# Redesigning a nanobody against a DUF190 protein

The target is a bacterial DUF190 domain-containing protein: MDVYHIWCDLQLGSSDVEFADAVRAYLGRLAEDGRIAGHRLTRRKLGLGPRTLGEFQIEIDVEELAQLDRAFGEVSRREAPIESLHHAVNRHAARVEFALYRDFPDPGRVRGSERF

The starting nanobody, numbered sequentially along its chain, is: QVQLQESGGGLVQAGGSLRLSCAASGSSSIFNLMGWYRQAPGKQRELVAHSSNDGRTEYADSVKGRFTISRDNAKNTVYLQMNSLKPEDTAVYYCNALLIRSMFDIHLYWGQGTQVTVSS

The predicted pose of the binder on its target:
Amino acid sequence: MDVYHIWCDLQLGSSDVEFADAVRAYLGRLAEDGRIAGHRLTRRKLGLGPRTLGEFQIEIDVEELAQLDRAFGEVSRREAPIESLHHAVNRHAARVEFALYRDFPDPGRVRGSERF
Amino acid sequence: QVQLQESGGGLVQAGGSLRLSCAASGSSSIFNLMGWYRQAPGKQRELVAHSSNDGRTEYADSVKGRFTISRDNAKNTVYLQMNSLKPEDTAVYYCNALLIRSMFDIHLYWGQGTQVTVSS
Repeated sequence: MDVYHIWCDLQLGSSDVEFADAVRAYLGRLAEDGRIAGHRLTRRKLGLGPRTLGEFQIEIDVEELAQLDRAFGEVSRREAPIESLHHAVNRHAARVEFALYRDFPDPGRVRGSERF
Repeated sequence: QVQLQESGGGLVQAGGSLRLSCAASGSSSIFNLMGWYRQAPGKQRELVAHSSNDGRTEYADSVKGRFTISRDNAKNTVYLQMNSLKPEDTAVYYCNALLIRSMFDIHLYWGQGTQVTVSS
């Protein structure tokens, strides 16, 4: 499983609850359609963490890299609710950072084959 | 319109070397990731190597120490230096590139492929 991580702040004047609702509606629809494997929204707790990362974090699970292109590429823009749902999230976000991670150990890291 | 074009494939004796190139056209953006995959007849396509825009690389275990990936961002080109080639390396090698323009605007591009054949 690969995990696409996004950090962001909210635009000035944006509602945190409206942002959360927009994220759930957008990514929830993609998950229901089988376009992503899972999603989660979290918020910085007690102000802890590096200042370089945004207050909110979105985690998006995908099985492979090509799934990100299919979920977030050109095809999604043609379906009426997807385009509106996508815009509803983007309008709130500021200072966006992202990274891609994979499950570890991965299949190539087999116990009993470790090197010292 | 982004296009990836591989070159440098061919026939080589076991123990030999080849250098693959992949040039991207149709975009001035620096890709977040460029890499190489390969597919042998009757097998699934597998990762060979990746190079990120910040200089990090990753290799399949089967090619570590023999293959070296590098990038020239000014030319929008990725290279694969393949040394100590084995018959098991025989495959079509595909270049790919990932461009993330914004958090929900992600594009994965593939080249047409170049044949590498390693004779014993």

All structures and binding effects here come from computation rather than measurement.

## F31I and F104L

Problem: What is the expected binding outcome of F31I with F104L?

Solution: Probably greatly diminished binding. In the binder, CDR3's Phe104 nestles among target Ile6, Tyr26, Phe72, His86 and Val89, while CDR1's Phe31 has no lasting contact. The mutant cannot be placed reliably, leaving the cause unclear. The starting design remains the template, the best design so far.

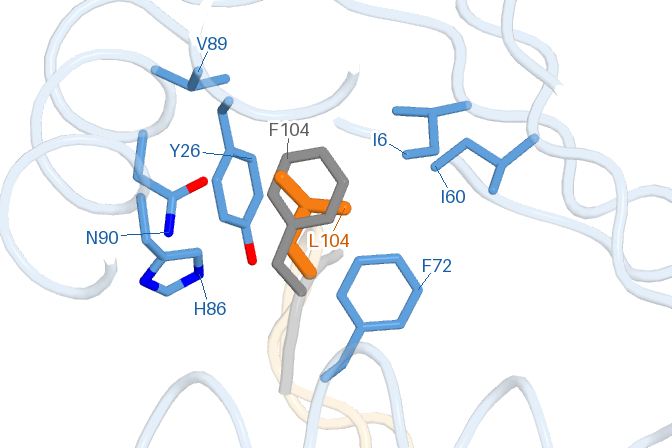
F104L near target Ile6, Tyr26 and Phe72, with the old side chain gray, the new one orange and target residues blue. In every panel, a dashed line is a polar contact in that particular model; the description keeps to bonds found in a majority of the models.

## M103I and H107R

Problem: How would you characterise the effect of M103I with H107R?

Solution: Very unfavourable: predicted binding suffers badly. In CDR3, binder Met103 touches target Ile6, Asn90, Ala93 and Val96, and its backbone hydrogen-bonds to Tyr4. Binder His107 only grazes target Asp69. No dependable complex emerges; branched isoleucine may fit poorly where flexible methionine lies, though arginine could also be responsible.

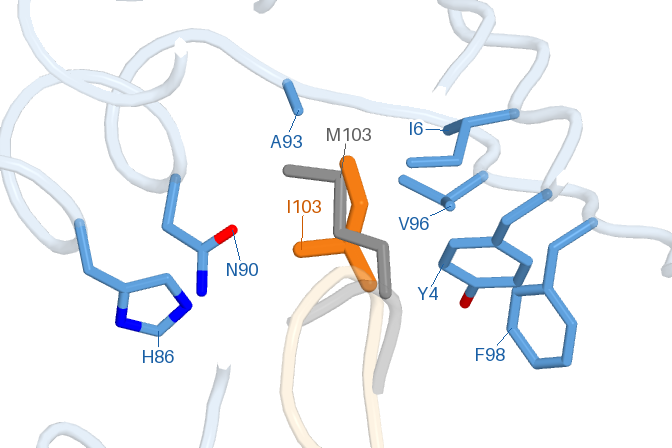
M103I beside target Tyr4, Ile6 and Val96.

## F104L and L108F

Problem: Does the F104L/L108F mutant outperform the template?

Solution: No, it is predicted to underperform severely. Binder Leu108, in CDR3, rests against target Leu65, Ala66 and Asp69, with a backbone hydrogen bond to Asp69. Shrinking one hydrophobic contact while enlarging another may unsettle this loop, but the mutant's placement is too uncertain to tell.

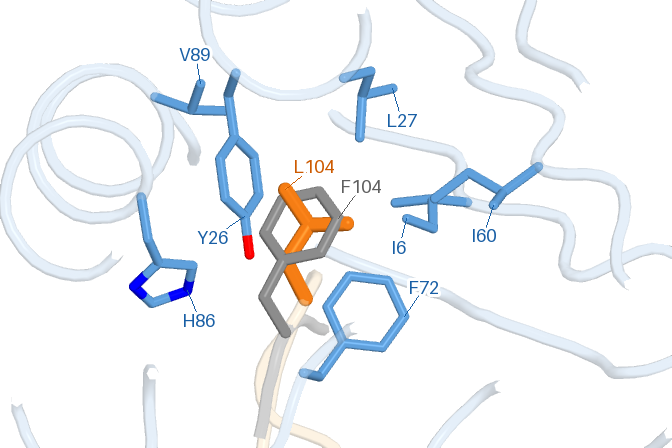
F104L among target Tyr26, Phe72 and His86.

## L98I and L108W

Problem: Would L98I with L108W make binding worse or better?

Solution: Much worse, by prediction, with no clear binding mode. Binder Leu98, in CDR3, merely brushes target Leu65. Tryptophan at binder position 108 may be too bulky for the neighbouring target helix, although the pair does not isolate it.

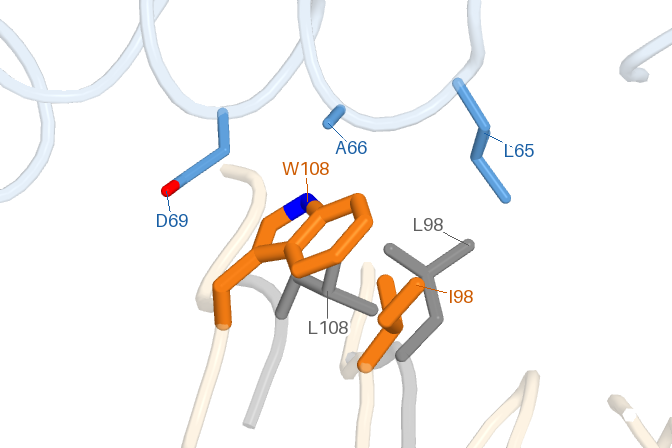
L108W and L98I with target Leu65, Ala66 and Asp69.

## E58D and F104V

Problem: What should we expect from E58D with F104V?

Solution: Probably far weaker binding. Binder Glu58, in CDR2, forms a salt bridge with target Arg102. Aspartate shortens that reach, and valine may underfill the hydrophobic pocket around binder position 104. Without a trustworthy mutant structure, both explanations are inferences.

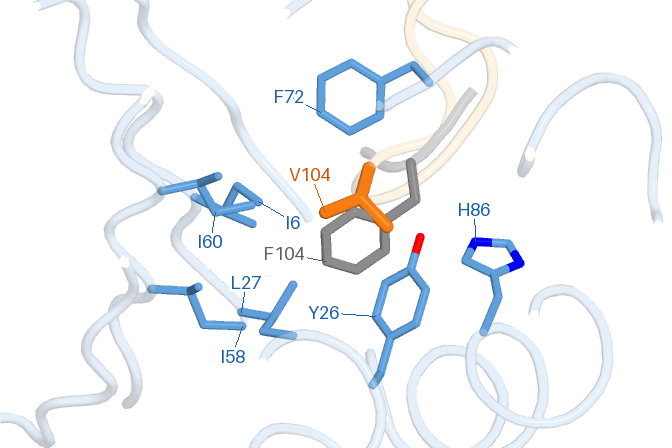
F104V among target Ile6, Tyr26 and Phe72.

## I100L and I106V

Problem: What effect do I100L and I106V have on binding?

Solution: Unfavourable: modelled binding suffers. Both CDR3 positions keep their partners, target Phe98 for position 100 and target Tyr4, Leu68 and Phe72 for position 106. However, binder Leu108 loses its backbone hydrogen bond to target Asp69, suggesting that even conservative substitutions can shift the loop.

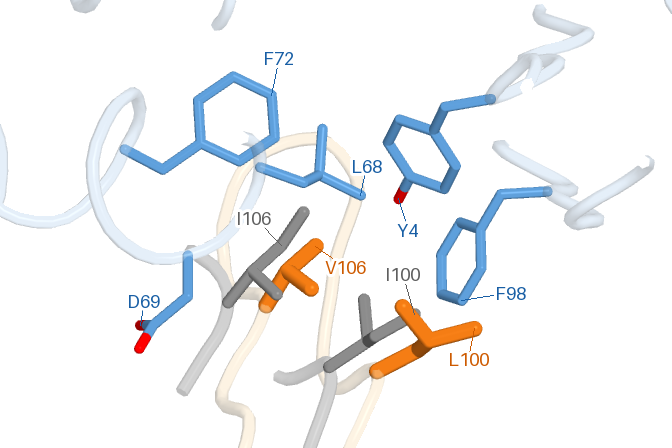
I106V and I100L near target Tyr4, Phe72 and Phe98.

## E58Y and L108Y

Problem: Is it fair to say that E58Y with L108Y outperforms the template?

Solution: Yes, it is predicted to bind better and becomes the template. Binder Tyr108 keeps leucine's partners and backbone hydrogen bond; its ring may cover the helix more fully. Binder Tyr58 gives up the salt bridge to target Arg102. Meanwhile, target Glu114 gains a salt bridge with binder Lys64, but also lies near the like-charged binder Asp61. Neither substitution alone can be credited.

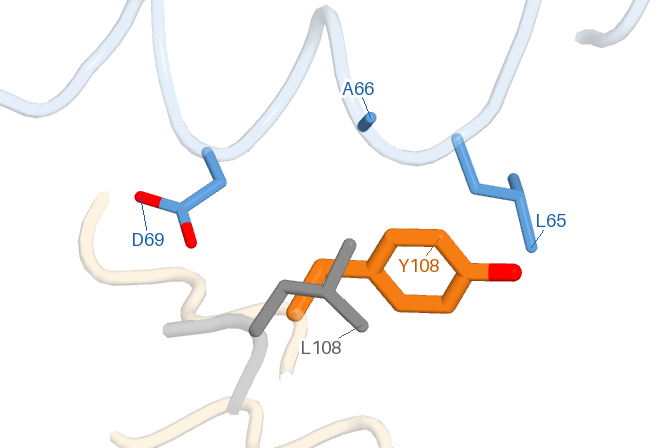
L108Y against target Leu65, Ala66 and Asp69.

## L98R and M103L

Problem: Hypothetically, would L98R with M103L weaken binding or strengthen it?

Solution: It is expected to weaken it sharply, and no convincing complex forms. In the template, binder Leu98 skims target Leu100, and binder Met103 also reaches target Val89. Arginine may bring charge into greasy surroundings, or leucine may lack methionine's reach.

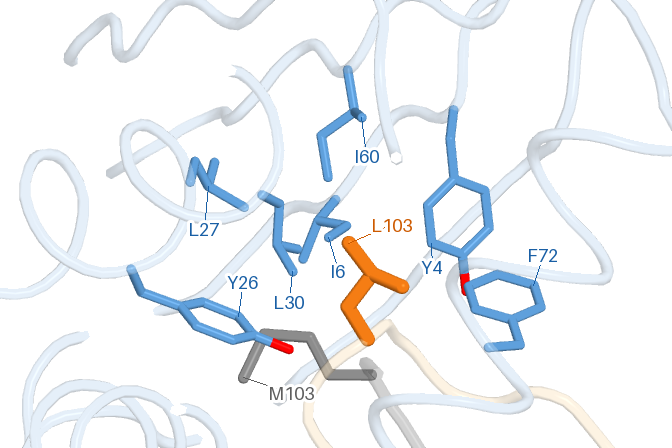
M103L near target Tyr4, Ile6 and Tyr26.

## Y58D and Y108L

Problem: What is the likely outcome of Y58D with Y108L?

Solution: Probably diminished binding. Binder position 58 has no stable partner either way. The restored Leu108 keeps its backbone hydrogen bond and touches target Leu65 and Ala66, but stops packing against Asp69. Both charge interactions with target Glu114 also vanish. This fits a preference for tyrosine at 108 without proving it.

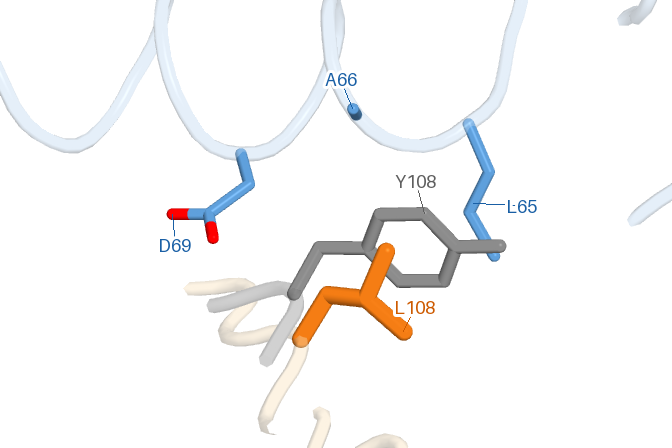
Y108L beside target Leu65, Ala66 and Asp69.

## F104Y and Y108F

Problem: How would you describe the effect of F104Y with Y108F?

Solution: Strongly unfavourable in the prediction, with no reliable binding arrangement. Binder Phe104 occupies a largely nonpolar pocket, now including target Ile60, where burying a hydroxyl could be costly. Removing the hydroxyl from binder Tyr108 may also matter.

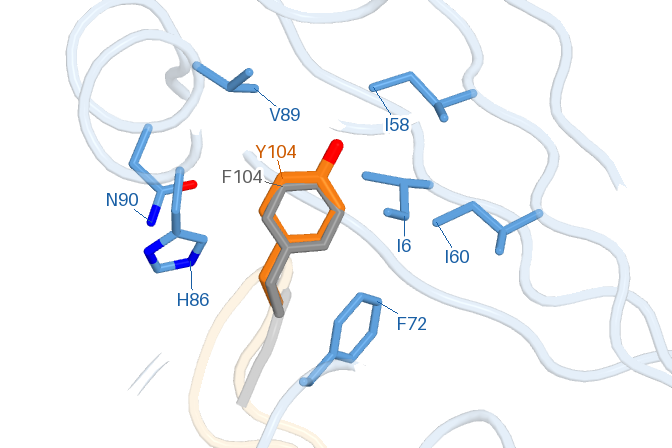
F104Y among target Ile6, Ile60 and Phe72.

## F31I and I106V

Problem: Does F31I with I106V beat the template?

Solution: Yes, computed binding improves, and both substitutions join the template. Binder Ile31 has no persistent contact, and Val106 retains target Tyr4, Leu68 and Phe72, so the contacts do not explain the gain. Each substitution appears in an earlier losing pair, suggesting that context matters.

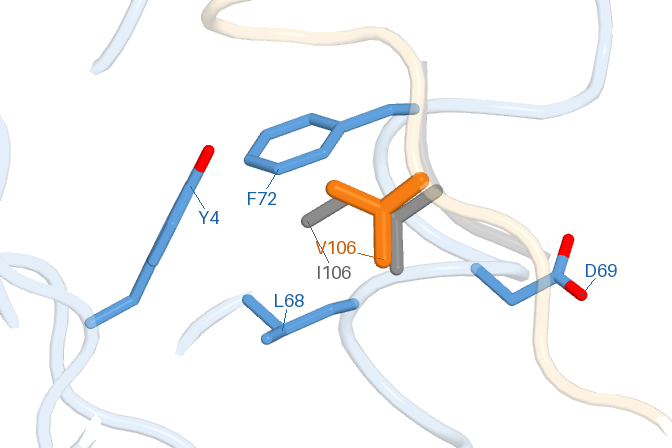
I106V beside target Tyr4, Leu68 and Phe72.

## D54G and F104L

Problem: Would D54G with F104L make a worse binder or a better one?

Solution: Better, by prediction, and this mutant becomes the template. Binder Leu104 keeps target Tyr26, Phe72, His86 and Val89, loses Ile6 and Ile60, and adds a backbone hydrogen bond to His86. Binder Met103 loses target Asn90. The new bond may offset the reduced packing, though Gly54, in CDR2, could help indirectly despite having no steady contact, like the aspartate before it. Notice that F31I and F104L, a losing pair in the starting design, now coexist.

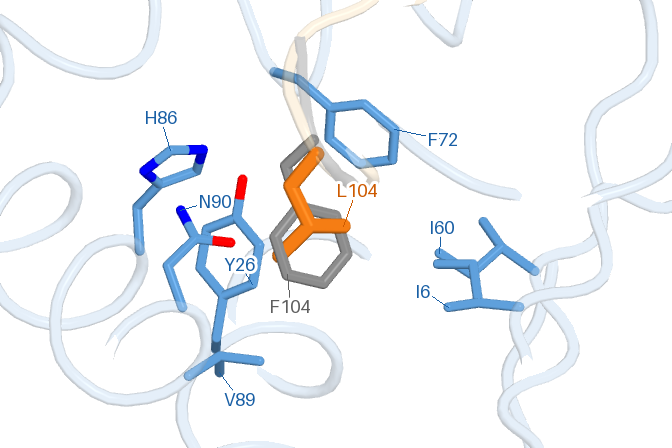
F104L among target Tyr26, His86 and Val89.

## I100L and H107Y

Problem: What binding outcome is expected for I100L with H107Y?

Solution: Probably much poorer binding. Binder Ile100 lies against target Tyr4 and Phe98, while binder His107 hardly meets target Asp69. Altered branching or a larger ring could disturb CDR3, but the mutant's position is too uncertain to distinguish them.

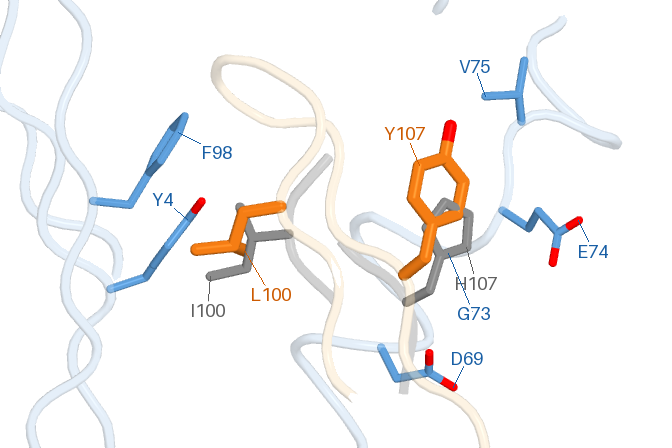
I100L and H107Y near target Tyr4, Asp69 and Phe98.

## D105L and Y108H

Problem: How do D105L and Y108H affect binding?

Solution: Very unfavourably: predicted binding drops steeply, without a well-defined complex. Histidine offers less hydrophobic surface than tyrosine to target Leu65 and Ala66. Binder Asp105, in CDR3, scarcely reaches target Phe72, yet might support the loop's shape.

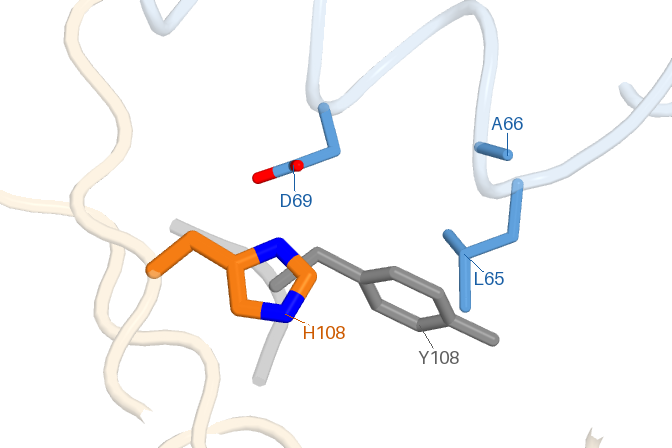
Y108H against target Leu65, Ala66 and Asp69.

## N32I and L104Q

Problem: Can the N32I/L104Q mutant be said to outperform the template?

Solution: No, it is predicted to fall far behind and has no settled placement. Glutamine plausibly pays a penalty for burying its amide near target Phe72 and Val89. Binder Asn32, in CDR1, only brushes target Phe98, but its replacement may contribute.

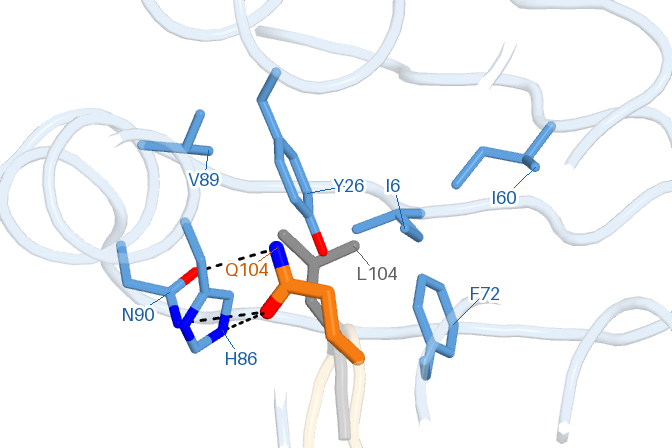
L104Q among target Tyr26, Phe72 and Val89.

## N32F and M103L

Problem: Would binding be worse or better with N32F and M103L?

Solution: Far worse, as modelled, with no credible bound structure. Binder Met103 contacts target Ile6, Val89, Ala93 and Val96, and another loss with a branched replacement suggests that this site suits a slender chain. Added bulk at binder position 32 is an alternative explanation.

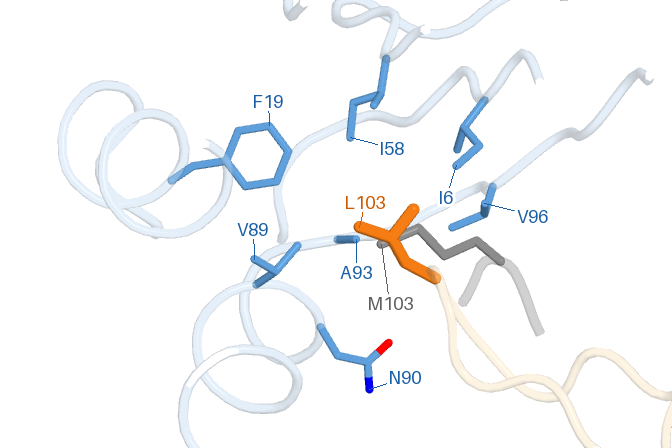
M103L near target Ile6, Val89 and Val96.

## What this target wants

The best design, predicted to bind far better than the start, carries F31I, D54G, E58Y, F104L, I106V and L108Y: QVQLQESGGGLVQAGGSLRLSCAASGSSSIINLMGWYRQAPGKQRELVAHSSNGGRTYYADSVKGRFTISRDNAKNTVYLQMNSLKPEDTAVYYCNALLIRSMLDVHYYWGQGTQVTVSS

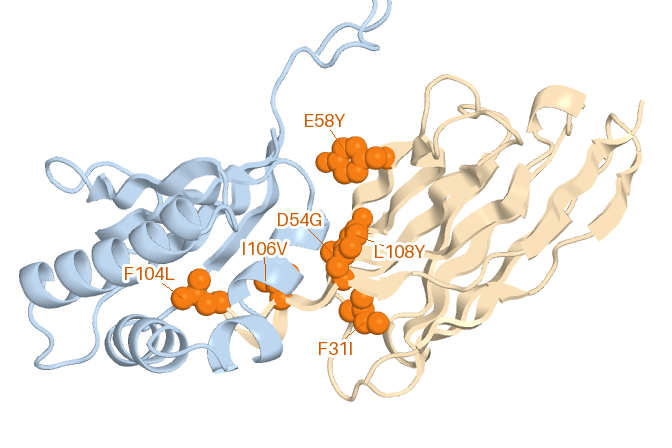
The final complex, with the target pale blue, the binder pale orange and side chains that differ from the start as orange spheres.

CDR3 carries this confidently modelled, mostly hydrophobic interface. The predictions favour binder Ile100 against target Tyr4 and Phe98, flexible Met103 beside target Ile6, and a compact nonpolar residue at 106 against target Leu68 and Phe72. Binder position 104 suits leucine or phenylalanine, depending on context, and 108 suits tyrosine. Preserve the backbone hydrogen bonds from binder 103, 104 and 108 to target Tyr4, His86 and Asp69, respectively.

In the binder, the predictions discourage leucine at 100, branching at 103, small or polar side chains at 104, and tryptophan, phenylalanine or histidine at 108. Because every mutant pairs two substitutions, these preferences are inferences that may shift with the surrounding sequence.